The target was a CopC domain-containing protein from Actinomycetota.

Target sequence: MRNLKVLLLAVGLLLSSNQIAFAHAELIKSFPVANSTLTKSPSFIQLEFGETLTTLRSKTVNSITILDSNSHKIATSKILVKKGIARVEIIDKLKLGRYSIKYRVVSADGHVLKSQFKFTLR

Starting nanobody (VHH), numbered sequentially: QVQLQESGGGLVQAGGSLRLSCAASGSISSDATATWYRQAPGKQREWVATMLTPRDIFYASSVEGRFTLSRDNAKNTVYLQMNSLKPEDTAVYYCNLSNYAENYWGQGTQVTVSS

Structure prediction before any mutation:
């Protein structure tokens, strides 16, 4: 068992449904869905987290980056952050291919979550 | 299907105002986000503003303080009020309504700001 948040969730389910905050913010939902295949070019990337994200200096501390299959950065708006949501608008229609979404977000209480996932536009 | 129609564009002198409208022809999910983009001739399209929720509205720095995004749910219409217009605001303006399942674009409306 390599993940404290998984252990805490299992213990919480056994003892009480109202037991205990998670160890750190987790990605609850994304658009595009991780490892999905889309047939229409997305106009945005949206990530939803289990904790409120910091809006203080958000453009400096929070980021969403989209890379094409050649690791070239796709143009987006500045990061838009409210509560547990982080979003960027995609500027141009995407070409068909595979994309990586890399993100770094900071919760209001200082937890950092950095990760990535991919999607395909076919 | 839902179609978007932008209107309200035109020719205006620098310092003037225009109000763009984006009217939807059909039912739109309550969680659809309203976004405006613009594209000047020969330039890359740029993001202008996003209404994530009625209370959470974000603007590009180039338009913040001059443009106001609003929505009239009764008319199923999104508005972009553009004040203190500059020649660099000259562009075709595009409205987008999107959510996890839906993504609708208008055809665009021309805004021309003369010096």
């Amino acid at each position: 068992m390599r993940n404290l948040k998984v252990l805490l969730l299992a213990v919480g389910l056994l003892l009480s449904s109202n037991q205990i905050a998670f160890a750190h913010a987790e990605l609850i939902k994304s658009f595009p869905v991780a490892n999905s295949t889309l047939t229409k070019s997305p106009s945005f990337i949206q990530l939803e987290f289990g904790e409120t994200l910091t809006t203080l200096r958000s453009k400096t501390v929070n980021s969403i980056t989209i890379l094409d299959s050649n690791s070239h950065k796709i143009a987006t708006s500045k990061i838009l952050v409210k509560k547990g949501i982080a979003r960027v608008e995609i500027i141009d229609k995407l070409k068909l291919g595979r994309y990586s979404i890399k993100y770094r977000v900071v919760s209001a209480d200082g937890h950092v979550l950095k990760s990535q996932f991919k999607f395909t536009l076919r | 299907q839902v179609q978007l129609q932008e209107s309200g564009g035109g020719l205006v002198q620098a310092g003037g105002s225009l109000r763009l409208s984006c009217a939807a022809s059909g039912s739109i999910s309550s969680d659809a986000t309203a976004t405006w983009y613009r594209q000047a001739p020969g330039k890359q399209r740029e993001w202008v503003a996003t209404m994530l929720t009625p209370r959470d509205i974000f603007y590009a720095s180039s338009v913040e303080g001059r443009f106001t995004l609003s929505r009239d749910n009764a008319k199923n219409t999104v508005y972009l009020q553009m004040n203190s217009l500059k020649p660099e605001d000259t562009a075709v303006y595009y409205c987008n309504l999107s959510n996890y399942a839906e993504n609708y674009w208008g055809q665009g409306t021309q805004v021309t700001v003369s010096s």

Nothing was measured in the lab: every structure was computed, and each effect was judged from the predicted interface.

Round 1 combined Y100K and A101Y in CDR3, and predicted affinity decreased sharply. The nanobody's Tyr100 had rested against target Lys29 and Phe31 and hydrogen-bonded to Gln46 and Glu48, while its Ala101 had no stable partner. The variant could not be placed reliably, leaving the cause unclear.

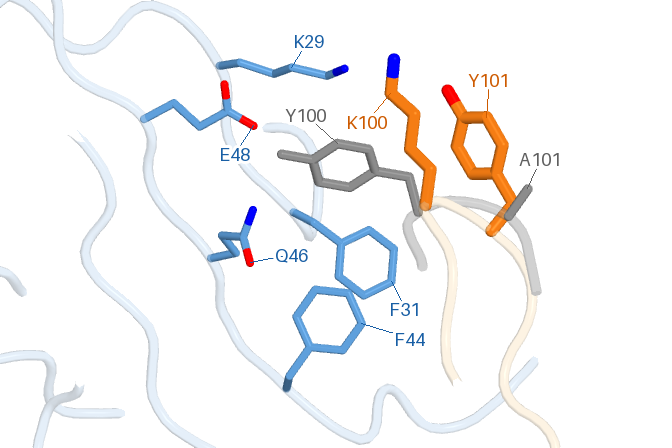
Y100K and A101Y overlaid on the template's pose near target Lys29, Phe31, Gln46 and Glu48, with old side chains gray, new ones orange and target residues blue. Throughout, dashed lines are the polar contacts of just the one model drawn; the text follows the consensus of the predictions, so the two can differ.

Round 2 tested A101Y alone, which was predicted to be strongly deleterious, again without a dependable binding geometry. Alanine had no steady contact to lose, so the bulky ring may have disturbed the loop. This replacement was enough to account for round 1.

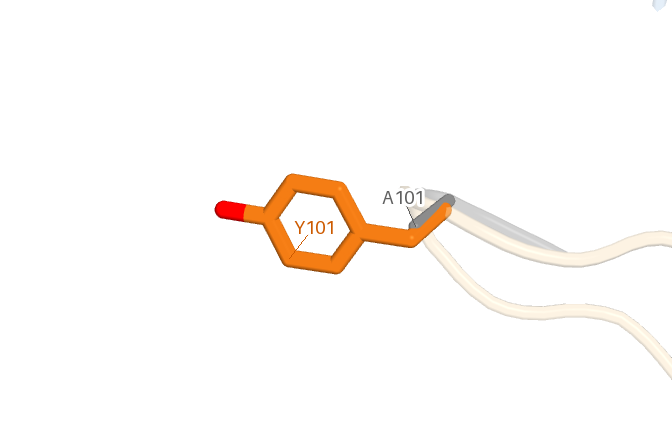
A101Y overlaid on the template's pose, with no target residue close enough to show.

In round 3, F58Y in CDR2 accompanied Y100E, and the modelled interface deteriorated badly. The nanobody's Phe58 had lain against target Leu80, and its Tyr100 had bonded to Glu48, which a glutamate might repel. With the new arrangement uncertain, neither replacement could be singled out.

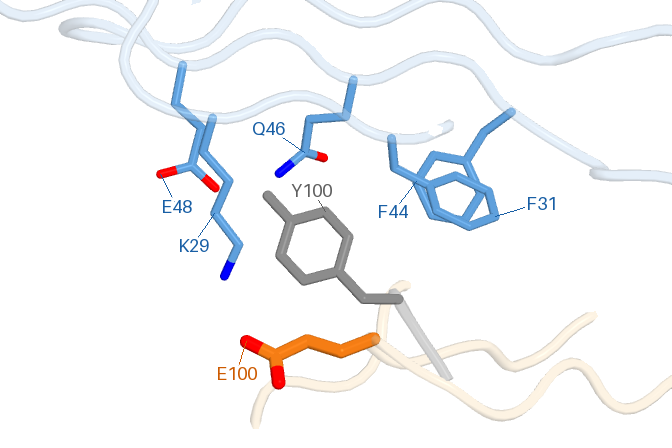
Y100E overlaid on the template's pose near target Phe31, Gln46 and Glu48.

Round 4 paired T53L in CDR2 with N103R in CDR3, and predicted affinity increased. Nanobody position 53 had no lasting contact before or after. Arg103 kept the asparagine's hydrogen bond to the target's Ser41 backbone and also leaned against Ser43, although nanobody Thr35 lost its bond to target Glu89. Arginine's longer reach may have contributed, but its effect was not isolated. This variant became the template.

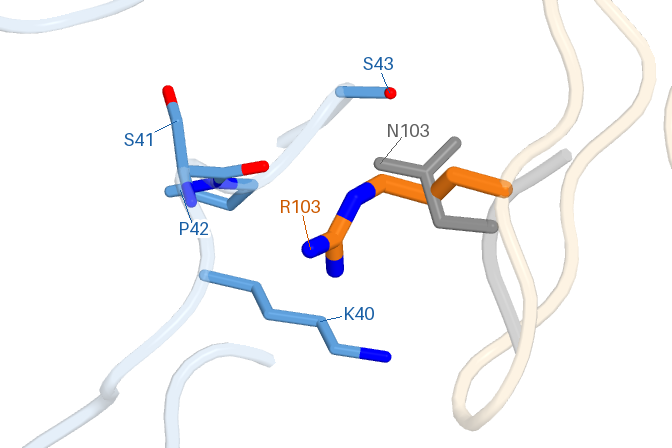
N103R beside target Ser41 and Ser43.

N99D, in CDR3, made the modelled interaction weaker in round 5. The nanobody's Asn99 had only grazed target Phe44, and aspartate found no regular partner. Nanobody Phe58 lost touch with target Val81, while Thr35 regained its bond to target Glu89. These mixed shifts offered no clear explanation, and the template stayed.

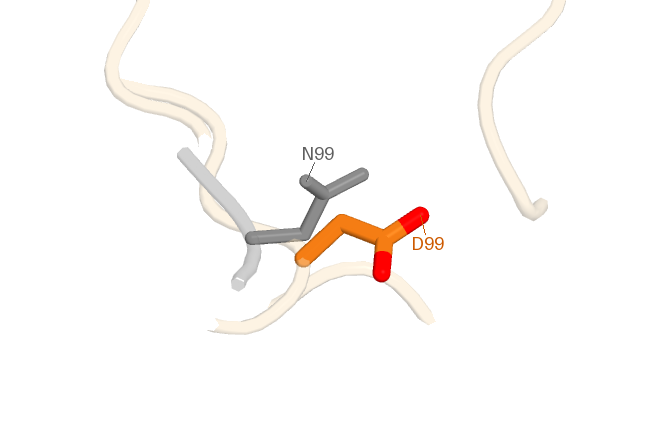
N99D, with no target residue close enough to show.

Round 6 introduced A32D in CDR1 with Y100K, and the modelled interface improved. Nanobody position 32 formed no steady contact either way. Lys100 gave up tyrosine's hydrogen bond to target Gln46 and sat near the like-charged Lys29, but still lay against Phe31 and Phe44, as lysine's hydrocarbon stem allows.

Elsewhere, the nanobody's Arg45 gained a salt bridge to target Asp92, and its Trp47 and Arg103 engaged Ile91, while some contacts with Glu89 and Ile90 disappeared. That rearrangement may explain the gain, which belonged to the pair. Both replacements entered the template.

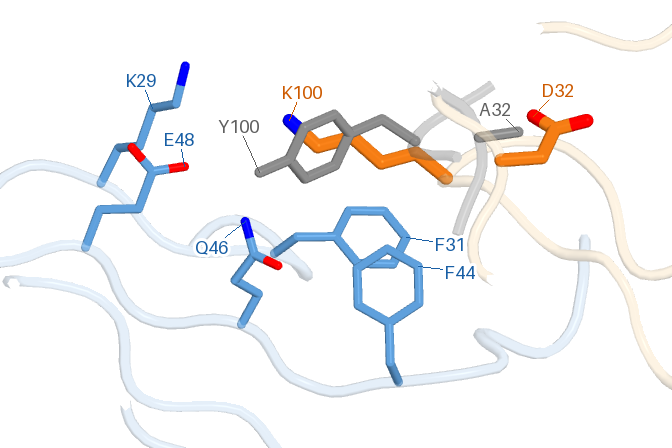
Y100K and A32D, with target Lys29, Phe31, Phe44 and Gln46.

Round 7 brought D31N in CDR1 together with R103N, a combination expected to hurt greatly. The nanobody's Asp31 had no persistent contact, but its Arg103 had touched target Ser43 and hydrogen-bonded to the backbone of Ile90 and Ile91. Asparagine may have been too short for this, though no trustworthy complex emerged to check.

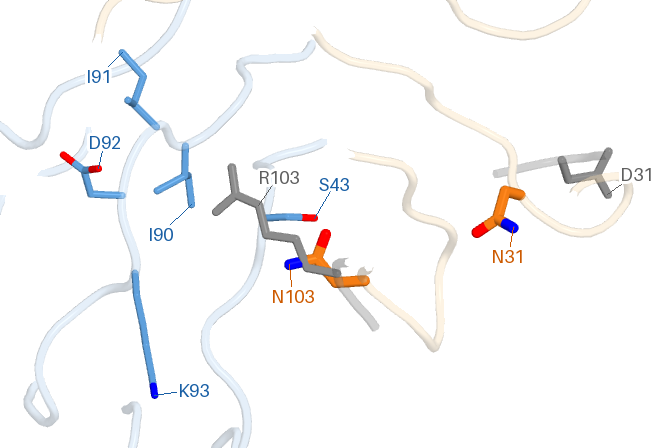
R103N and D31N overlaid on the template's pose, with target Ser43, Ile90 and Ile91.

In round 8, S98H in CDR3 was predicted to be beneficial. Serine had hydrogen-bonded to target Ser43. Histidine kept that bond, settled against the same residue and added a bond to target Glu89. Its ring, with two nitrogens available for hydrogen bonding, apparently suited the gap between these polar partners. Although nanobody Thr33 no longer rested against target Arg87, His98 joined the template.

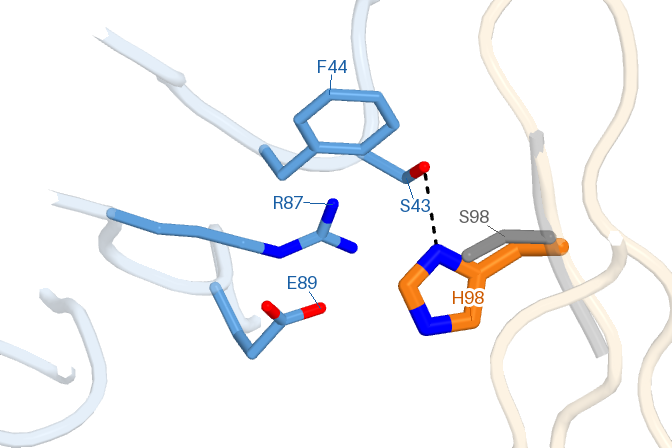
S98H beside target Ser43 and Glu89.

With F58L in round 9, predicted affinity fell steeply and the nanobody's placement became uncertain. Its Phe58 had covered target Leu80 and Val81. Leucine is also hydrophobic, so this patch probably called for the size and flat shape of the ring.

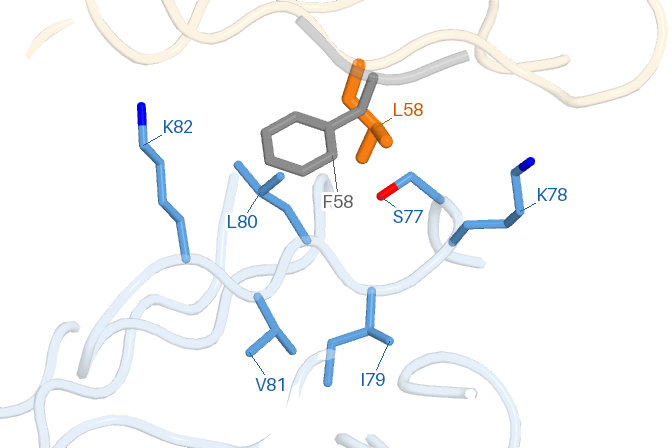
F58L beside target Leu80 and Val81.

Round 10 combined F58L with K100L, and the modelled interaction became far weaker, with no convincing arrangement. Besides the ring over target Leu80 and Val81, this removed the lysine lying against target Phe31 and Phe44. Since F58L was damaging alone, little could be learned about leucine at nanobody position 100.

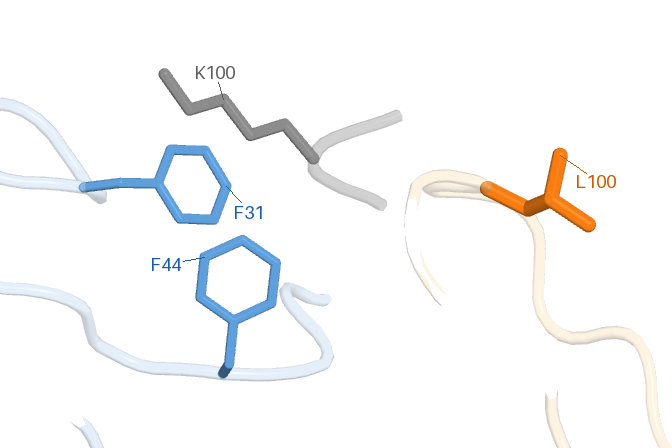
K100L overlaid on the template's pose near target Phe31 and Phe44.

Y59F, in CDR2, was predicted to be neutral in round 11. This nanobody residue bonded to target Lys78 through its own backbone, so the hydroxyl appeared dispensable. Nanobody Glu64 gained a salt bridge to target Lys78, while His98 lost its bond to target Glu89. The template kept Tyr59.

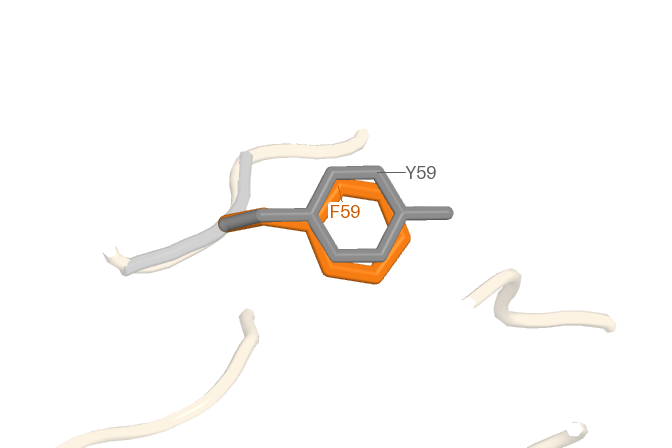
Y59F, with no target residue close enough to show.

Round 12 joined F58Y to K100Y, and the modelled interface deteriorated markedly. The nanobody's Tyr58 stayed against target Leu80 but traded side-chain contact with Val81 for a backbone hydrogen bond. Its Tyr100 left target Phe31 and Phe44 and merely brushed Ser43. New bonds from nanobody His98 and Arg103 evidently did not make up for the lost nonpolar contact, though the two effects could not be separated.

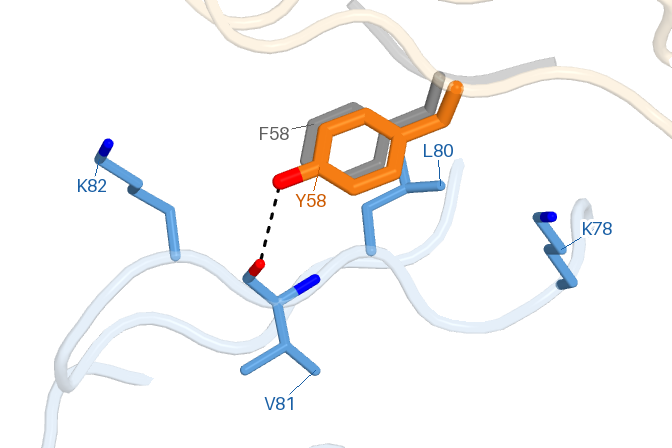
F58Y beside target Leu80 and Val81.

H98S and A101G, in round 13, were expected to hurt substantially. The nanobody's Ser98 touched target Phe44 but lacked histidine's bonds to Ser43 and Glu89. Alanine had only skimmed target Lys40, whereas Gly101 bonded to Ser43 through its backbone, and nanobody Lys100 slipped off target Phe31. Losing histidine probably mattered, given round 8, and glycine may also have loosened the loop.

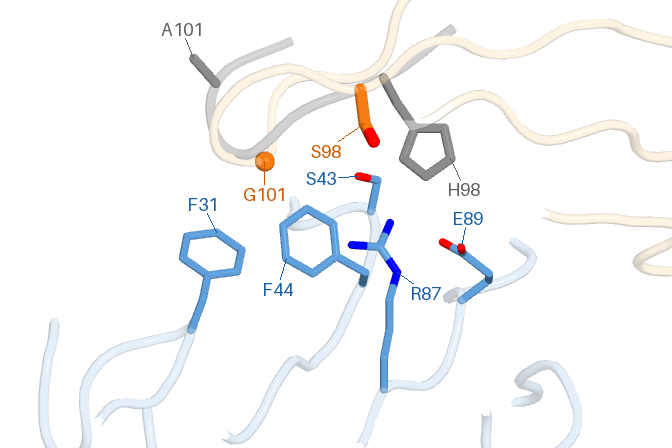
H98S and A101G near target Phe31, Ser43, Phe44 and Glu89.

Round 14 tried L52Q in CDR2 with R103K, and predicted affinity dropped heavily, leaving the complex poorly defined. The nanobody's Leu52 had rested against target Arg87, and glutamine is more polar. Lysine preserved the charge of nanobody Arg103 but lacked the branched tip that could bond to both target Ile90 and Ile91. Either loss might have been responsible.

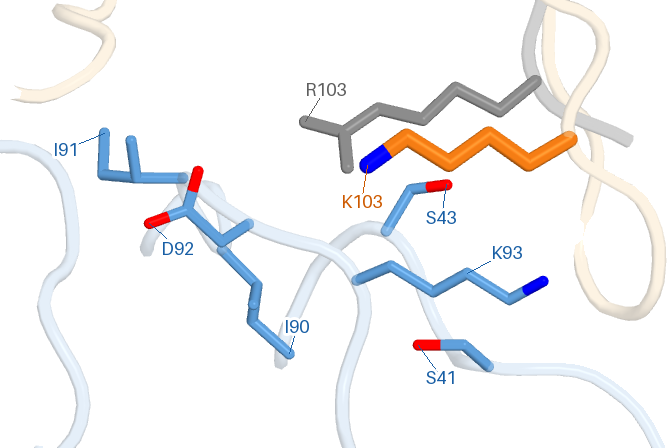
R103K near target Ser43, Ile90 and Ile91.

In round 15, F58Y with R103N was predicted to be highly deleterious. The pair altered both the ring on target Leu80 and Val81 and the arginine at the target's Ile90 and Ile91 backbone. No reliable structure resulted, and neither replacement had been tested alone.

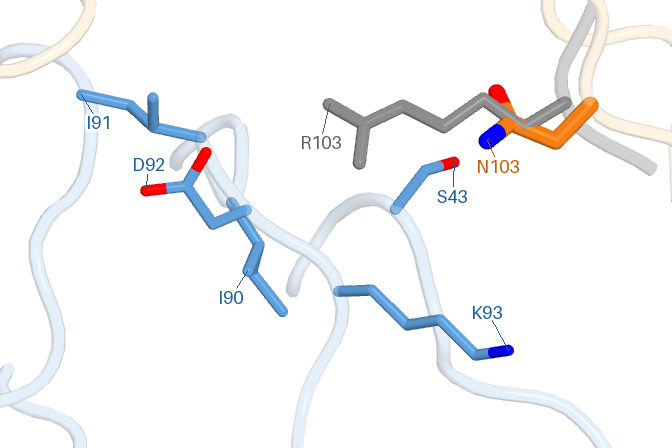
R103N overlaid on the template's pose near target Ile90 and Ile91.

Round 16 combined Y59F and R103Q, and the modelled interaction grew much weaker, without a settled geometry. Because Y59F alone had been neutral, this pointed to the loss of nanobody Arg103. Shorter, uncharged glutamine presumably could not reproduce its contacts with target Ser43, Ile90 and Ile91.

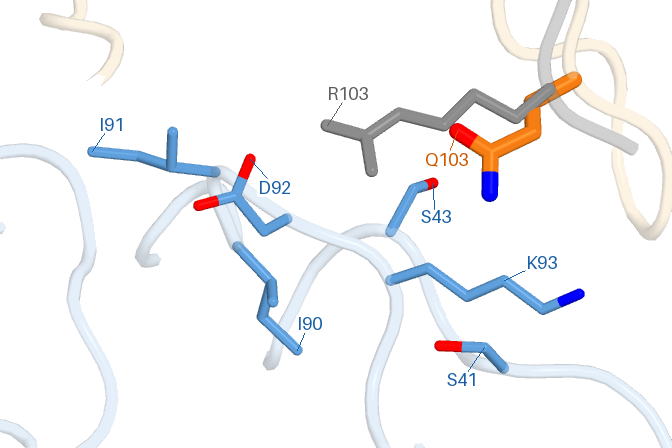
R103Q overlaid on the template's pose near target Ser43, Ile90 and Ile91.

D56G in CDR2 and H98Q followed in round 17, and predicted affinity decreased greatly. Glycine removed the side chain that formed a salt bridge with target Lys82, while glutamine replaced the ring linking target Ser43 and Glu89. The binding mode was too uncertain to show which mattered more.

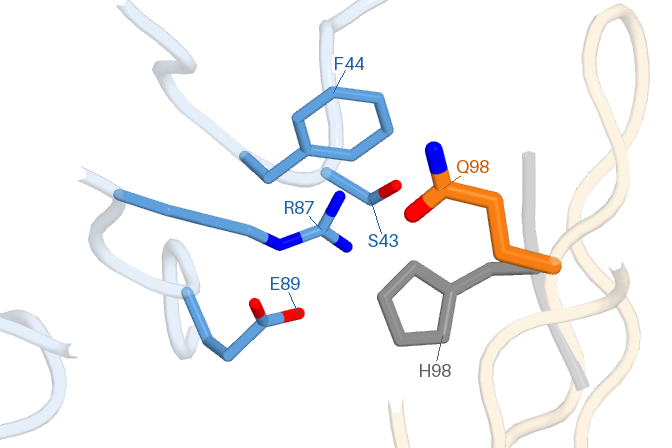
H98Q overlaid on the template's pose near target Ser43 and Glu89.

Round 18 tested F58M, and the modelled interface deteriorated severely. Methionine still touched target Leu80 but no longer Val81, and the nanobody's Trp47 and Thr50 also lost contact with Leu80. As with leucine, a side chain without the ring seemed unable to hold this hydrophobic cluster together.

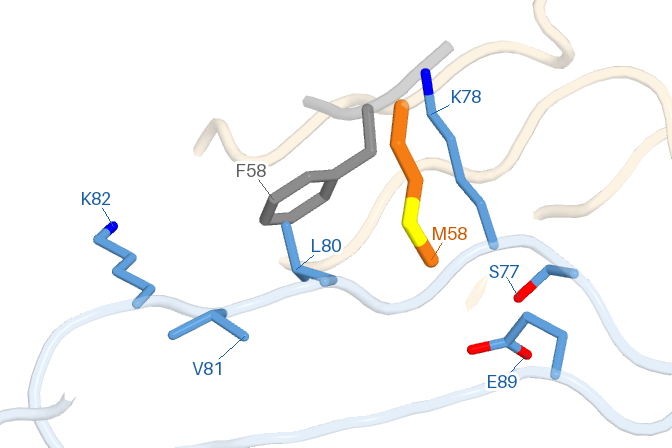
F58M beside target Leu80 and Val81.

The best design was therefore the template from round 8, carrying A32D, T53L, S98H, Y100K and N103R. Its interface was confidently modelled, and its predicted affinity was far above that of the starting nanobody.

Final sequence: QVQLQESGGGLVQAGGSLRLSCAASGSISSDDTATWYRQAPGKQREWVATMLLPRDIFYASSVEGRFTLSRDNAKNTVYLQMNSLKPEDTAVYYCNLHNKAERYWGQGTQVTVSS

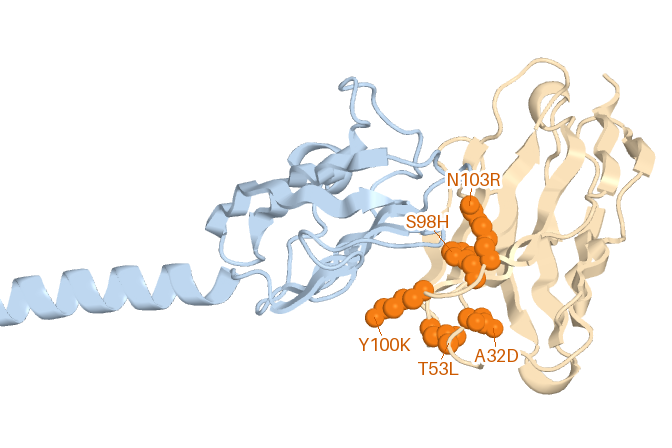
The final complex, with the target pale blue, the nanobody pale orange and the changed side chains as orange spheres.

Overall, the predictions favored nonpolar cover for the target's Leu80, Val81 and Ile91, supplied by nanobody Phe58, Trp47, Thr50 and Tyr37. In CDR3 they favored histidine at 98 to link target Ser43 and Glu89, and arginine at 103 to reach the Ile90 and Ile91 backbone. Lys100 suited target Phe31 and Phe44, though it was only favored alongside Asp32. Salt bridges from nanobody Arg45, Asp56 and Glu102 to target Asp92, Lys82 and Lys40 completed the interface, but their separate value was untested.

On the nanobody, the predictions argued against leucine or methionine at 58, aspartate at 99 and tyrosine at 101. Tyrosine at 58 and every substitute for Arg103 also fared poorly, although always in combination with another replacement.